Client: A loop methionine, flanked by glycine and alanine, stands out in this site on DsrE, an archaeal sulfur reduction protein. How does the nanobody meet it?

The target sequence is: MAKKTDYSKKSFLVIGTHGDEELEKATMTFACAGASTALGIRTKVFLTMNGVKLAQKGYAEKLKPVEGMAPVKQMMDAFLQSGGKIQVCIPCLESRGIDKNQFIDGVEFVNLMDFAAEAVDVDRVFTC

The starting nanobody is: QVKLQESGGGLVQPGGSLRLSCASSVPISSFYAMGWYRQAPGKQRELVAGIDVAFFLEYADSVKGRFTISRDDAKNTVFLQMNSLTTEDTAVYYCNAELLGTEDRPEYWGQGTQVTVSS

The predicted pose of the binder on its target:
Amino acid sequence: MAKKTDYSKKSFLVIGTHGDEELEKATMTFACAGASTALGIRTKVFLTMNGVKLAQKGYAEKLKPVEGMAPVKQMMDAFLQSGGKIQVCIPCLESRGIDKNQFIDGVEFVNLMDFAAEAVDVDRVFTC
Amino acid sequence: QVKLQESGGGLVQPGGSLRLSCASSVPISSFYAMGWYRQAPGKQRELVAGIDVAFFLEYADSVKGRFTISRDDAKNTVFLQMNSLTTEDTAVYYCNAELLGTEDRPEYWGQGTQVTVSS
């Protein structure tokens, strides 16, 4: 049985790099982030590369569930409800021709320098 | 104190559908796992479907493909969608949750809701 530790002062940055072209990796981005928020860890998801697609309106709703796991949309909703934050990579959305108005409410748009500064400041960075 | 309240049971014809709900008095993100169990008369209580904190799912073999567990954290509710029901699904269905903790994972049960499948 895992011993309960106070994780409220810990921070975790999860990097999501895939959309539907690698559905299991896309799903694990939010499974890991959700588990982190469940432990009380301050958690952000930075979506980059094809991962930016996950935060587009209507996108996650259309993904088929990975066998044995809940749908990505359900995980994203739970993550946000628990106080998690989603960041979207600006150069990645620009290179894909995606307007900011196509993203769900409440996401933060960040450049790579903002990402780099935060990545060195958090306790741990993880990518799926 | 954690309380679980089931609803949605009832009488349904074979081949029909029901959706069970389990409302929690605390955020369901605080549970390590939640699930549905059922007990038919004279039988042992058995796991029907479970979902854990990492969103991994578990189903009894007898319900795979017919039942779907899901959670809605904003509503503090776990659902069991039951399709293609047969008389073998007749039972009292119980909601169960294990509290997320370090040494002690207290387990909580609802009161149960009756599902009856008959012609």

Consultant: All structures and binding effects here are computed predictions, not measurements. Numbering runs sequentially along each chain, without an antibody scheme.

That methionine is target Met69. In the binder's CDR2, Phe56 and Leu57 lie against it, while Phe55 and Leu57 form backbone hydrogen bonds with target Ala70 and Gly68, respectively. Binder Phe55 also rests on target Ala70, Gln74, Met75 and Ala78. From the framework, Arg71 meets target Gln74, and Asp73 meets target Ala78 and Gln81. In CDR3, Leu100 touches target Ala38, and Thr102 runs along the target's N-terminal Ala2, Lys3 and Lys4.

Client: What does S29Y+L100V+T102Y do to the binder?

Consultant: Predicted affinity is about the same, so the starting design remains the current lead. In CDR1, Tyr29 settles against target Ser82, but the shorter Val100 only grazes target Ala38. Binder Tyr102 reaches target Met1 while giving up threonine's hydrogen bonds. Gains and losses may cancel.

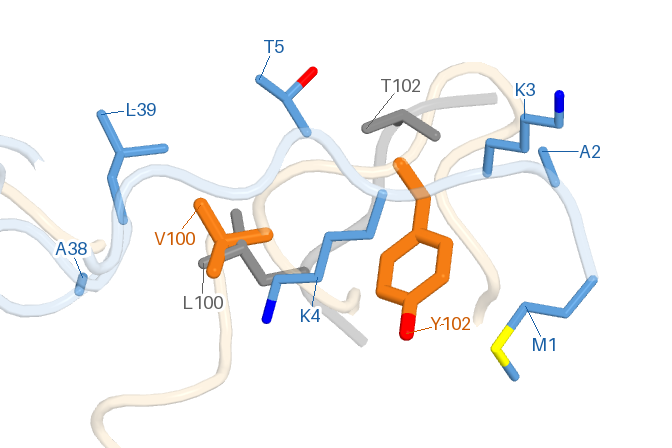
T102Y and L100V near target Met1 to Thr5, Ala38 and Leu39, with old side chains gray, new ones orange and target residues blue. These views use one predicted model apiece and draw its polar contacts as dashes; the text counts only contacts that most of the models share.

Client: And F31G+Y32L+T102Y?

Consultant: It scores level with the current lead and is not kept. Neither CDR1 position holds the target firmly, before or after. Binder Tyr102 and Pro106 pick up target Met1, but the Thr102 hydrogen bonds go, as does the packing of binder Arg71 on target Gln74 and binder Leu100 on target Ala38.

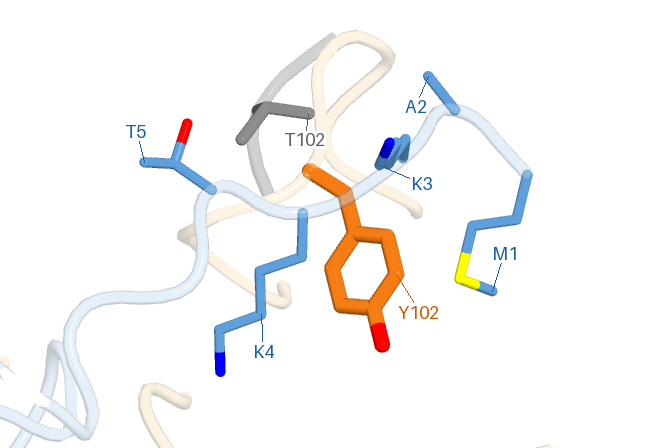
T102Y beside target Met1 to Thr5.

Client: What about S29Y+T102Y+D104P?

Consultant: Predicted affinity increases, and this becomes the current lead. Binder Tyr29 covers target Gln81 and Ser82, while Tyr102, Pro104 and Pro106 gather around target Met1. Binder Gly101 gains a backbone hydrogen bond to target Lys4, which binder Glu103 also touches, though Arg71 loses its packing on target Gln74. Replacing an unengaged aspartate with rigid, nonpolar proline may shape CDR3 to receive the methionine, but no mutation can be credited alone.

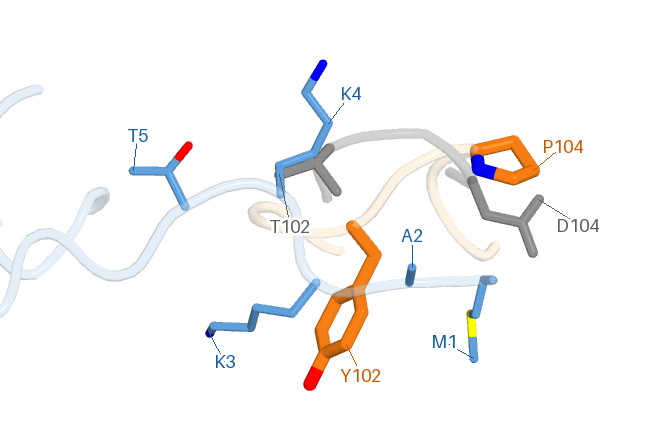
T102Y and D104P beside target Met1 to Thr5.

Client: How does Y29S+L100V+Y102G compare?

Consultant: It scores far below the current lead. Binder Ser29 hydrogen-bonds to target Ser82, and Val100 touches target Ala38 and Leu39. However, Gly102 has no ring to lay on target Met1 and Lys3, and CDR3 loses its backbone bonds to target Ala2 and Lys4. That loosened hold on the N-terminus probably contributes.

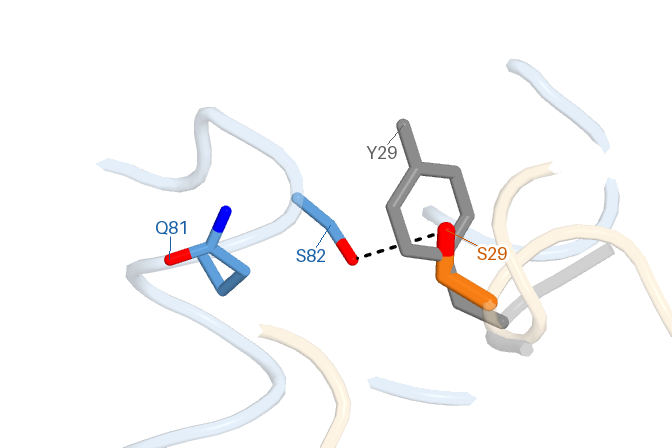
Y29S with target Gln81 and Ser82.

Client: What happens with F31G alone?

Consultant: It is expected to hurt. Binder Phe31 has no lasting target contact, and glycine only brushes target Ala38, which trades binder Leu100 for Val53 as its partner. Removing the ring may alter how the loops support each other.

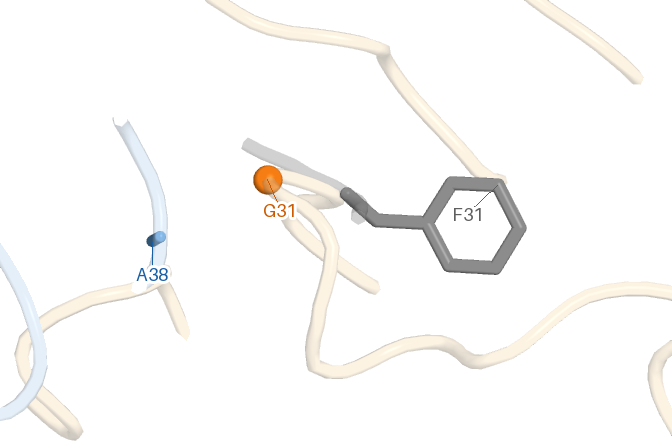
F31G with target Ala38.

Client: And Y29E+G101E+Y102F?

Consultant: Predicted affinity is lower. Binder Glu101 adds a salt bridge to target Lys3, and Phe102 keeps the tyrosine's partners. But Glu29 gives up the packing on target Gln81 and Ser82, and Pro104 leaves target Met1. The new charge pair apparently cannot make up for the other changes.

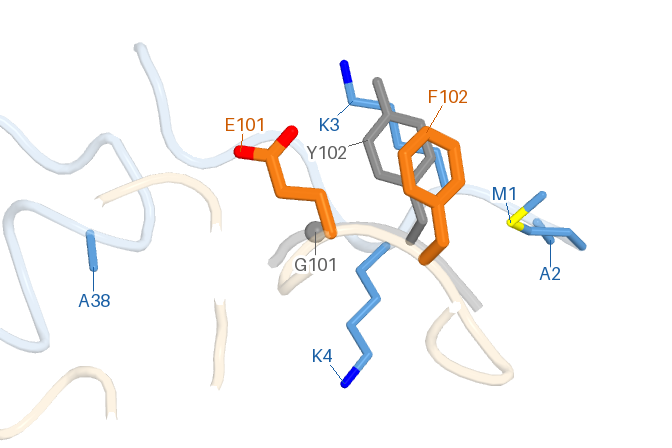
Y102F and G101E near target Met1 to Lys4 and Ala38.

Client: What does the charge reversal E58K do?

Consultant: Predicted affinity hardly moves, and the current lead stands. Neither side chain engages the target steadily, which may explain the tolerance. Binder Glu103 stops packing against target Lys4 at no evident cost.

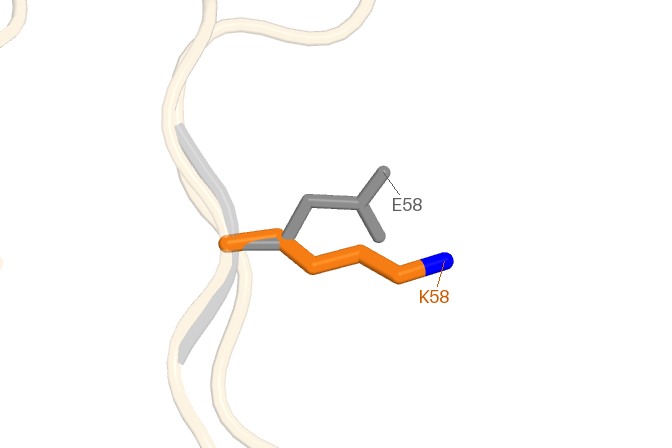
E58K, with no target residue close enough to draw.

Client: How about F56Y+L57I+Y102W?

Consultant: This variant scores below the current lead. Binder Tyr56 stays on target Met69, and Trp102 spreads across target Met1, Ala2 and Lys3. Binder Ile57 keeps its backbone bond to target Gly68 but no longer packs there. Isoleucine branches closer to the backbone and may fit less well, though the bulkier tryptophan could also matter.

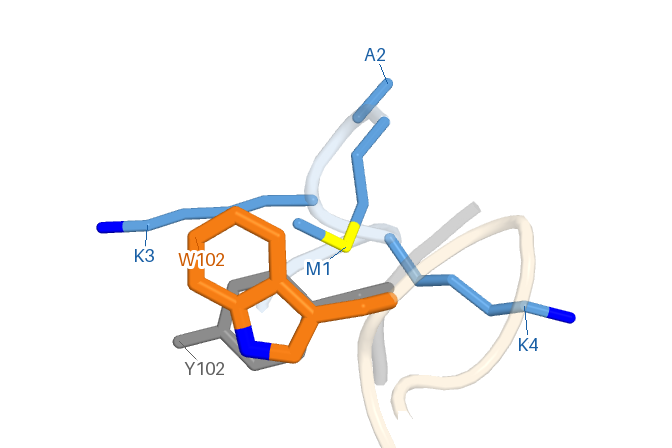
Y102W beside target Met1 to Lys4.

Client: And F56Y by itself?

Consultant: Predicted affinity is essentially unchanged, so Phe56 stays. Either ring lies against target Met69. The hydroxyl seems tolerated, which suggests that the previous loss comes from L57I, Y102W or the combination.

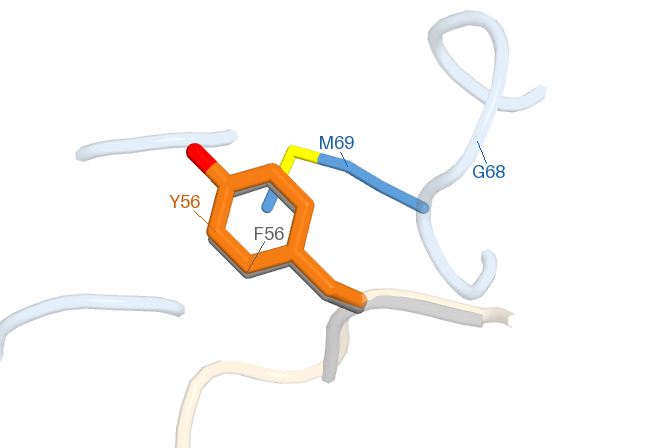
F56Y with target Gly68 and Met69.

Client: What does Y29L do?

Consultant: Predicted affinity decreases. Leucine retains target Ser82 but loses Gln81, while binder Val53 gains target Ala38. This single mutation suggests that hydrophobicity is not enough here: the longer, flat tyrosine can span both polar residues on the helix.

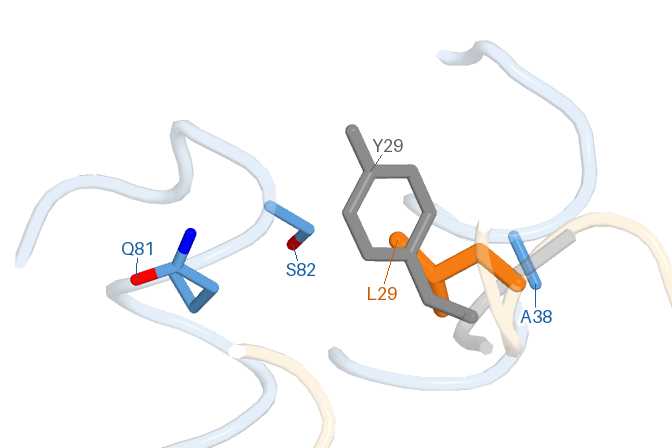
Y29L with target Ala38, Gln81 and Ser82.

Client: And Y29L+L57I+L100M?

Consultant: Predicted affinity is far lower. The complex has no reliable modelled arrangement, so new contacts cannot be described. The replaced residues touch separate parts of the target: Gln81 and Ser82, the Met69 loop, and Ala38. Disturbing these together may be too much.

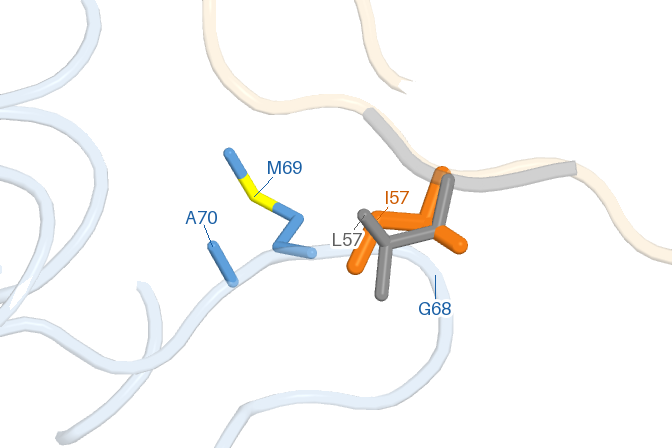
L57I with target Gly68, Met69 and Ala70.

Client: What about G101E+Y102W+E103Y?

Consultant: Together they are expected to hurt. Binder positions 101 and 103 lose their backbone bonds to target Lys4 and Ala2, Trp102 holds only target Lys3, and Pro106 leaves target Met1. The larger side chains may keep CDR3 from lying along the target's backbone.

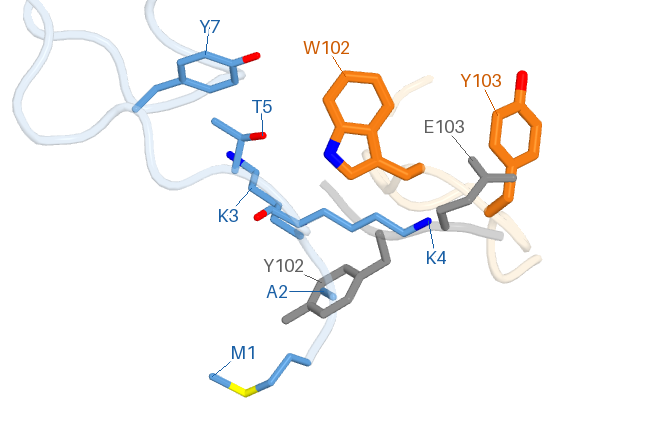
Y102W and E103Y near target Met1 to Thr5 and Tyr7.

Client: How does F31G+E58K+L100V fare?

Consultant: It scores above the current lead and replaces it. Target Ala38 loses steady contact with binder position 100, gains binder Val53 and is grazed by binder Gly31. Binder Lys58 stays unengaged. These contacts do not explain the gain, since F31G alone makes a similar exchange and scores lower. With E58K neutral alone, the effect seems to depend on L100V in this setting, or on the combination.

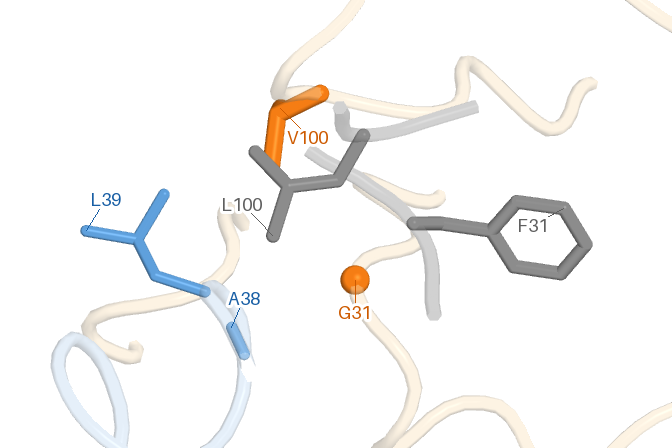
L100V and F31G with target Ala38 and Leu39.

Client: What does I28L do?

Consultant: Predicted affinity is higher, making this the current lead. Neither isoleucine nor leucine at this CDR1 position touches the target steadily, so the contacts offer no explanation. An effect on the loop beside binder Tyr29 is possible.

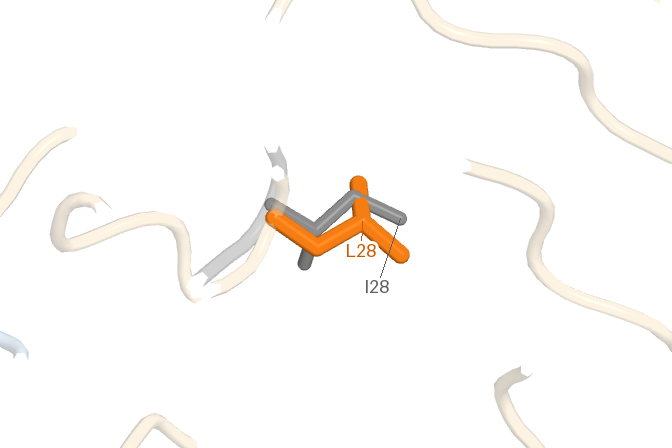
I28L, with no target residue near enough to show.

Client: And F55S+G101P+E103D?

Consultant: Predicted affinity decreases sharply, and the binder cannot be placed with confidence. Serine removes the ring that rests on target Ala70, Met75 and Ala78. Proline restricts a backbone that pairs with target Lys4, and aspartate shortens the side chain that forms a salt bridge to that lysine in the current lead. Any of these could contribute.

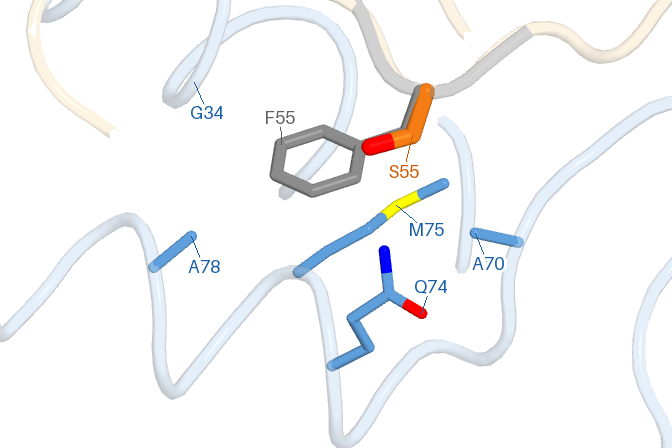
F55S with target Gly34, Ala70, Gln74, Met75 and Ala78.

Client: How about S30E?

Consultant: It scores about the same and is not carried forward. Both serine and glutamate merely skim target Ala38, so this CDR1 side chain seems to contribute little. Binder Pro104 loses target Met1 without a clear penalty.

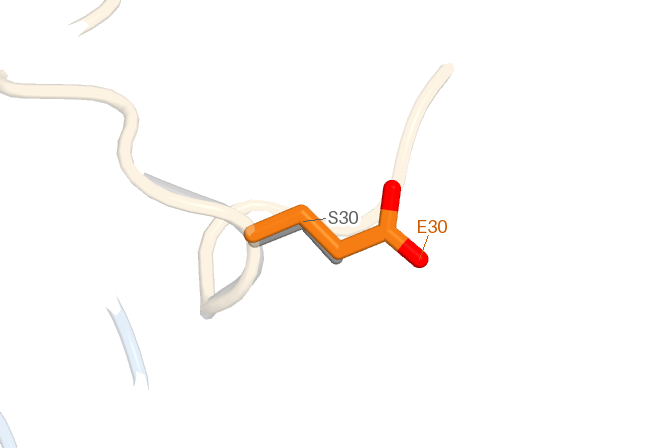
S30E, with no target residue close enough to draw.

Client: What happens with Y32L?

Consultant: Predicted affinity holds steady, and Tyr32 stays. Neither residue engages the target, yet CDR3 shifts. Binder Gly101 bonds to target Thr5 instead of Lys4, Tyr102 exchanges target Met1 for Lys4, Glu103 loses its bond to target Ala2, and Val100 gains target Ala38. The N-terminus may have more than one comparable way to sit.

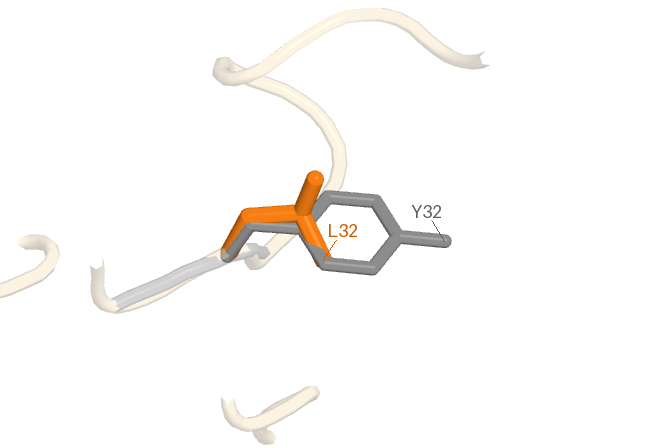
Y32L, with no target residue near enough to show.

Client: And F55Y+L57A+E103D?

Consultant: This variant scores far below the current lead, with no dependable pose from which to read contacts. Tyrosine adds a hydroxyl where binder Phe55 meets a nonpolar patch, alanine removes most of the side chain lying on the target's Met69 loop, and aspartate may reach target Lys4 less easily. Their effects cannot be separated.

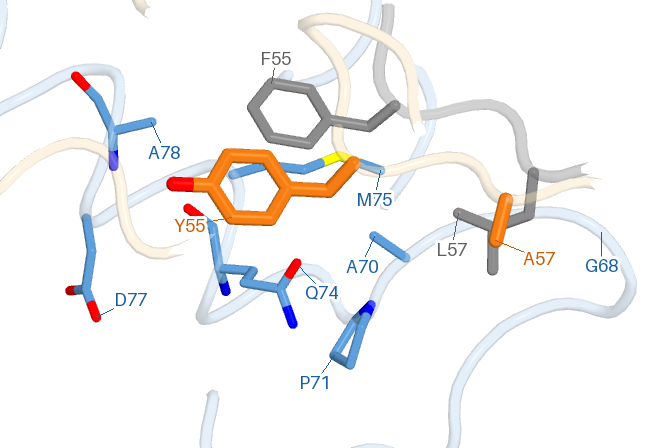
F55Y and L57A laid onto the earlier design's pose, with target Gly68, Ala70, Pro71, Gln74, Met75, Asp77 and Ala78.

Client: Which design is best overall?

Consultant: The one carrying I28L+S29Y+F31G+E58K+L100V+T102Y+D104P. Its predicted affinity is far higher than the starting design's, and its interface is modelled with confidence.

Its sequence is: QVKLQESGGGLVQPGGSLRLSCASSVPLYSGYAMGWYRQAPGKQRELVAGIDVAFFLKYADSVKGRFTISRDDAKNTVFLQMNSLTTEDTAVYYCNAELVGYEPRPEYWGQGTQVTVSS

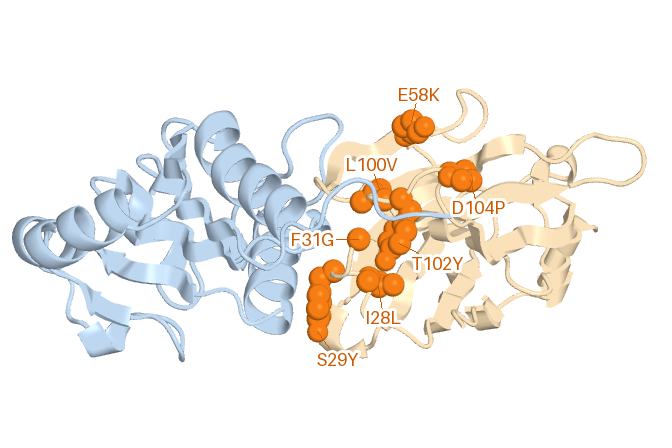
The whole final complex, with the target pale blue, the binder pale orange and side chains that differ from the start as orange spheres.

Client: What does this target want from a binder?

Consultant: The predictions favor backbone pairing supported by nonpolar packing. In CDR2, Phe55 and Leu57 bond to the backbone on either side of target Met69, with the Phe55 ring against target Met75 and Ala78. Binder Phe56 covers target Met28 and Met69, and tyrosine is tolerated at that position.

In CDR3, they favor Gly101 and Glu103 pairing with the backbone of target Lys4 and Ala2, with the glutamate also balancing the lysine's charge. Binder Tyr102, Pro104 and Pro106 supply rings around target Met1. Elsewhere, they favor Tyr29 spanning target Gln81 and Ser82, and leucine at binder position 28 despite its lack of contact. Binder Val53 covers target Ala38, while framework Arg71 and Asp73 meet the helix carrying target Gln74 and Ala78.

They disfavor smaller side chains at binder position 29, and combinations that replace Phe55 or Leu57, strip the ring from position 102 or crowd the CDR3 backbone pairing. Gly31 is favored only alongside Lys58 and Val100, so avoid carrying it into another design alone.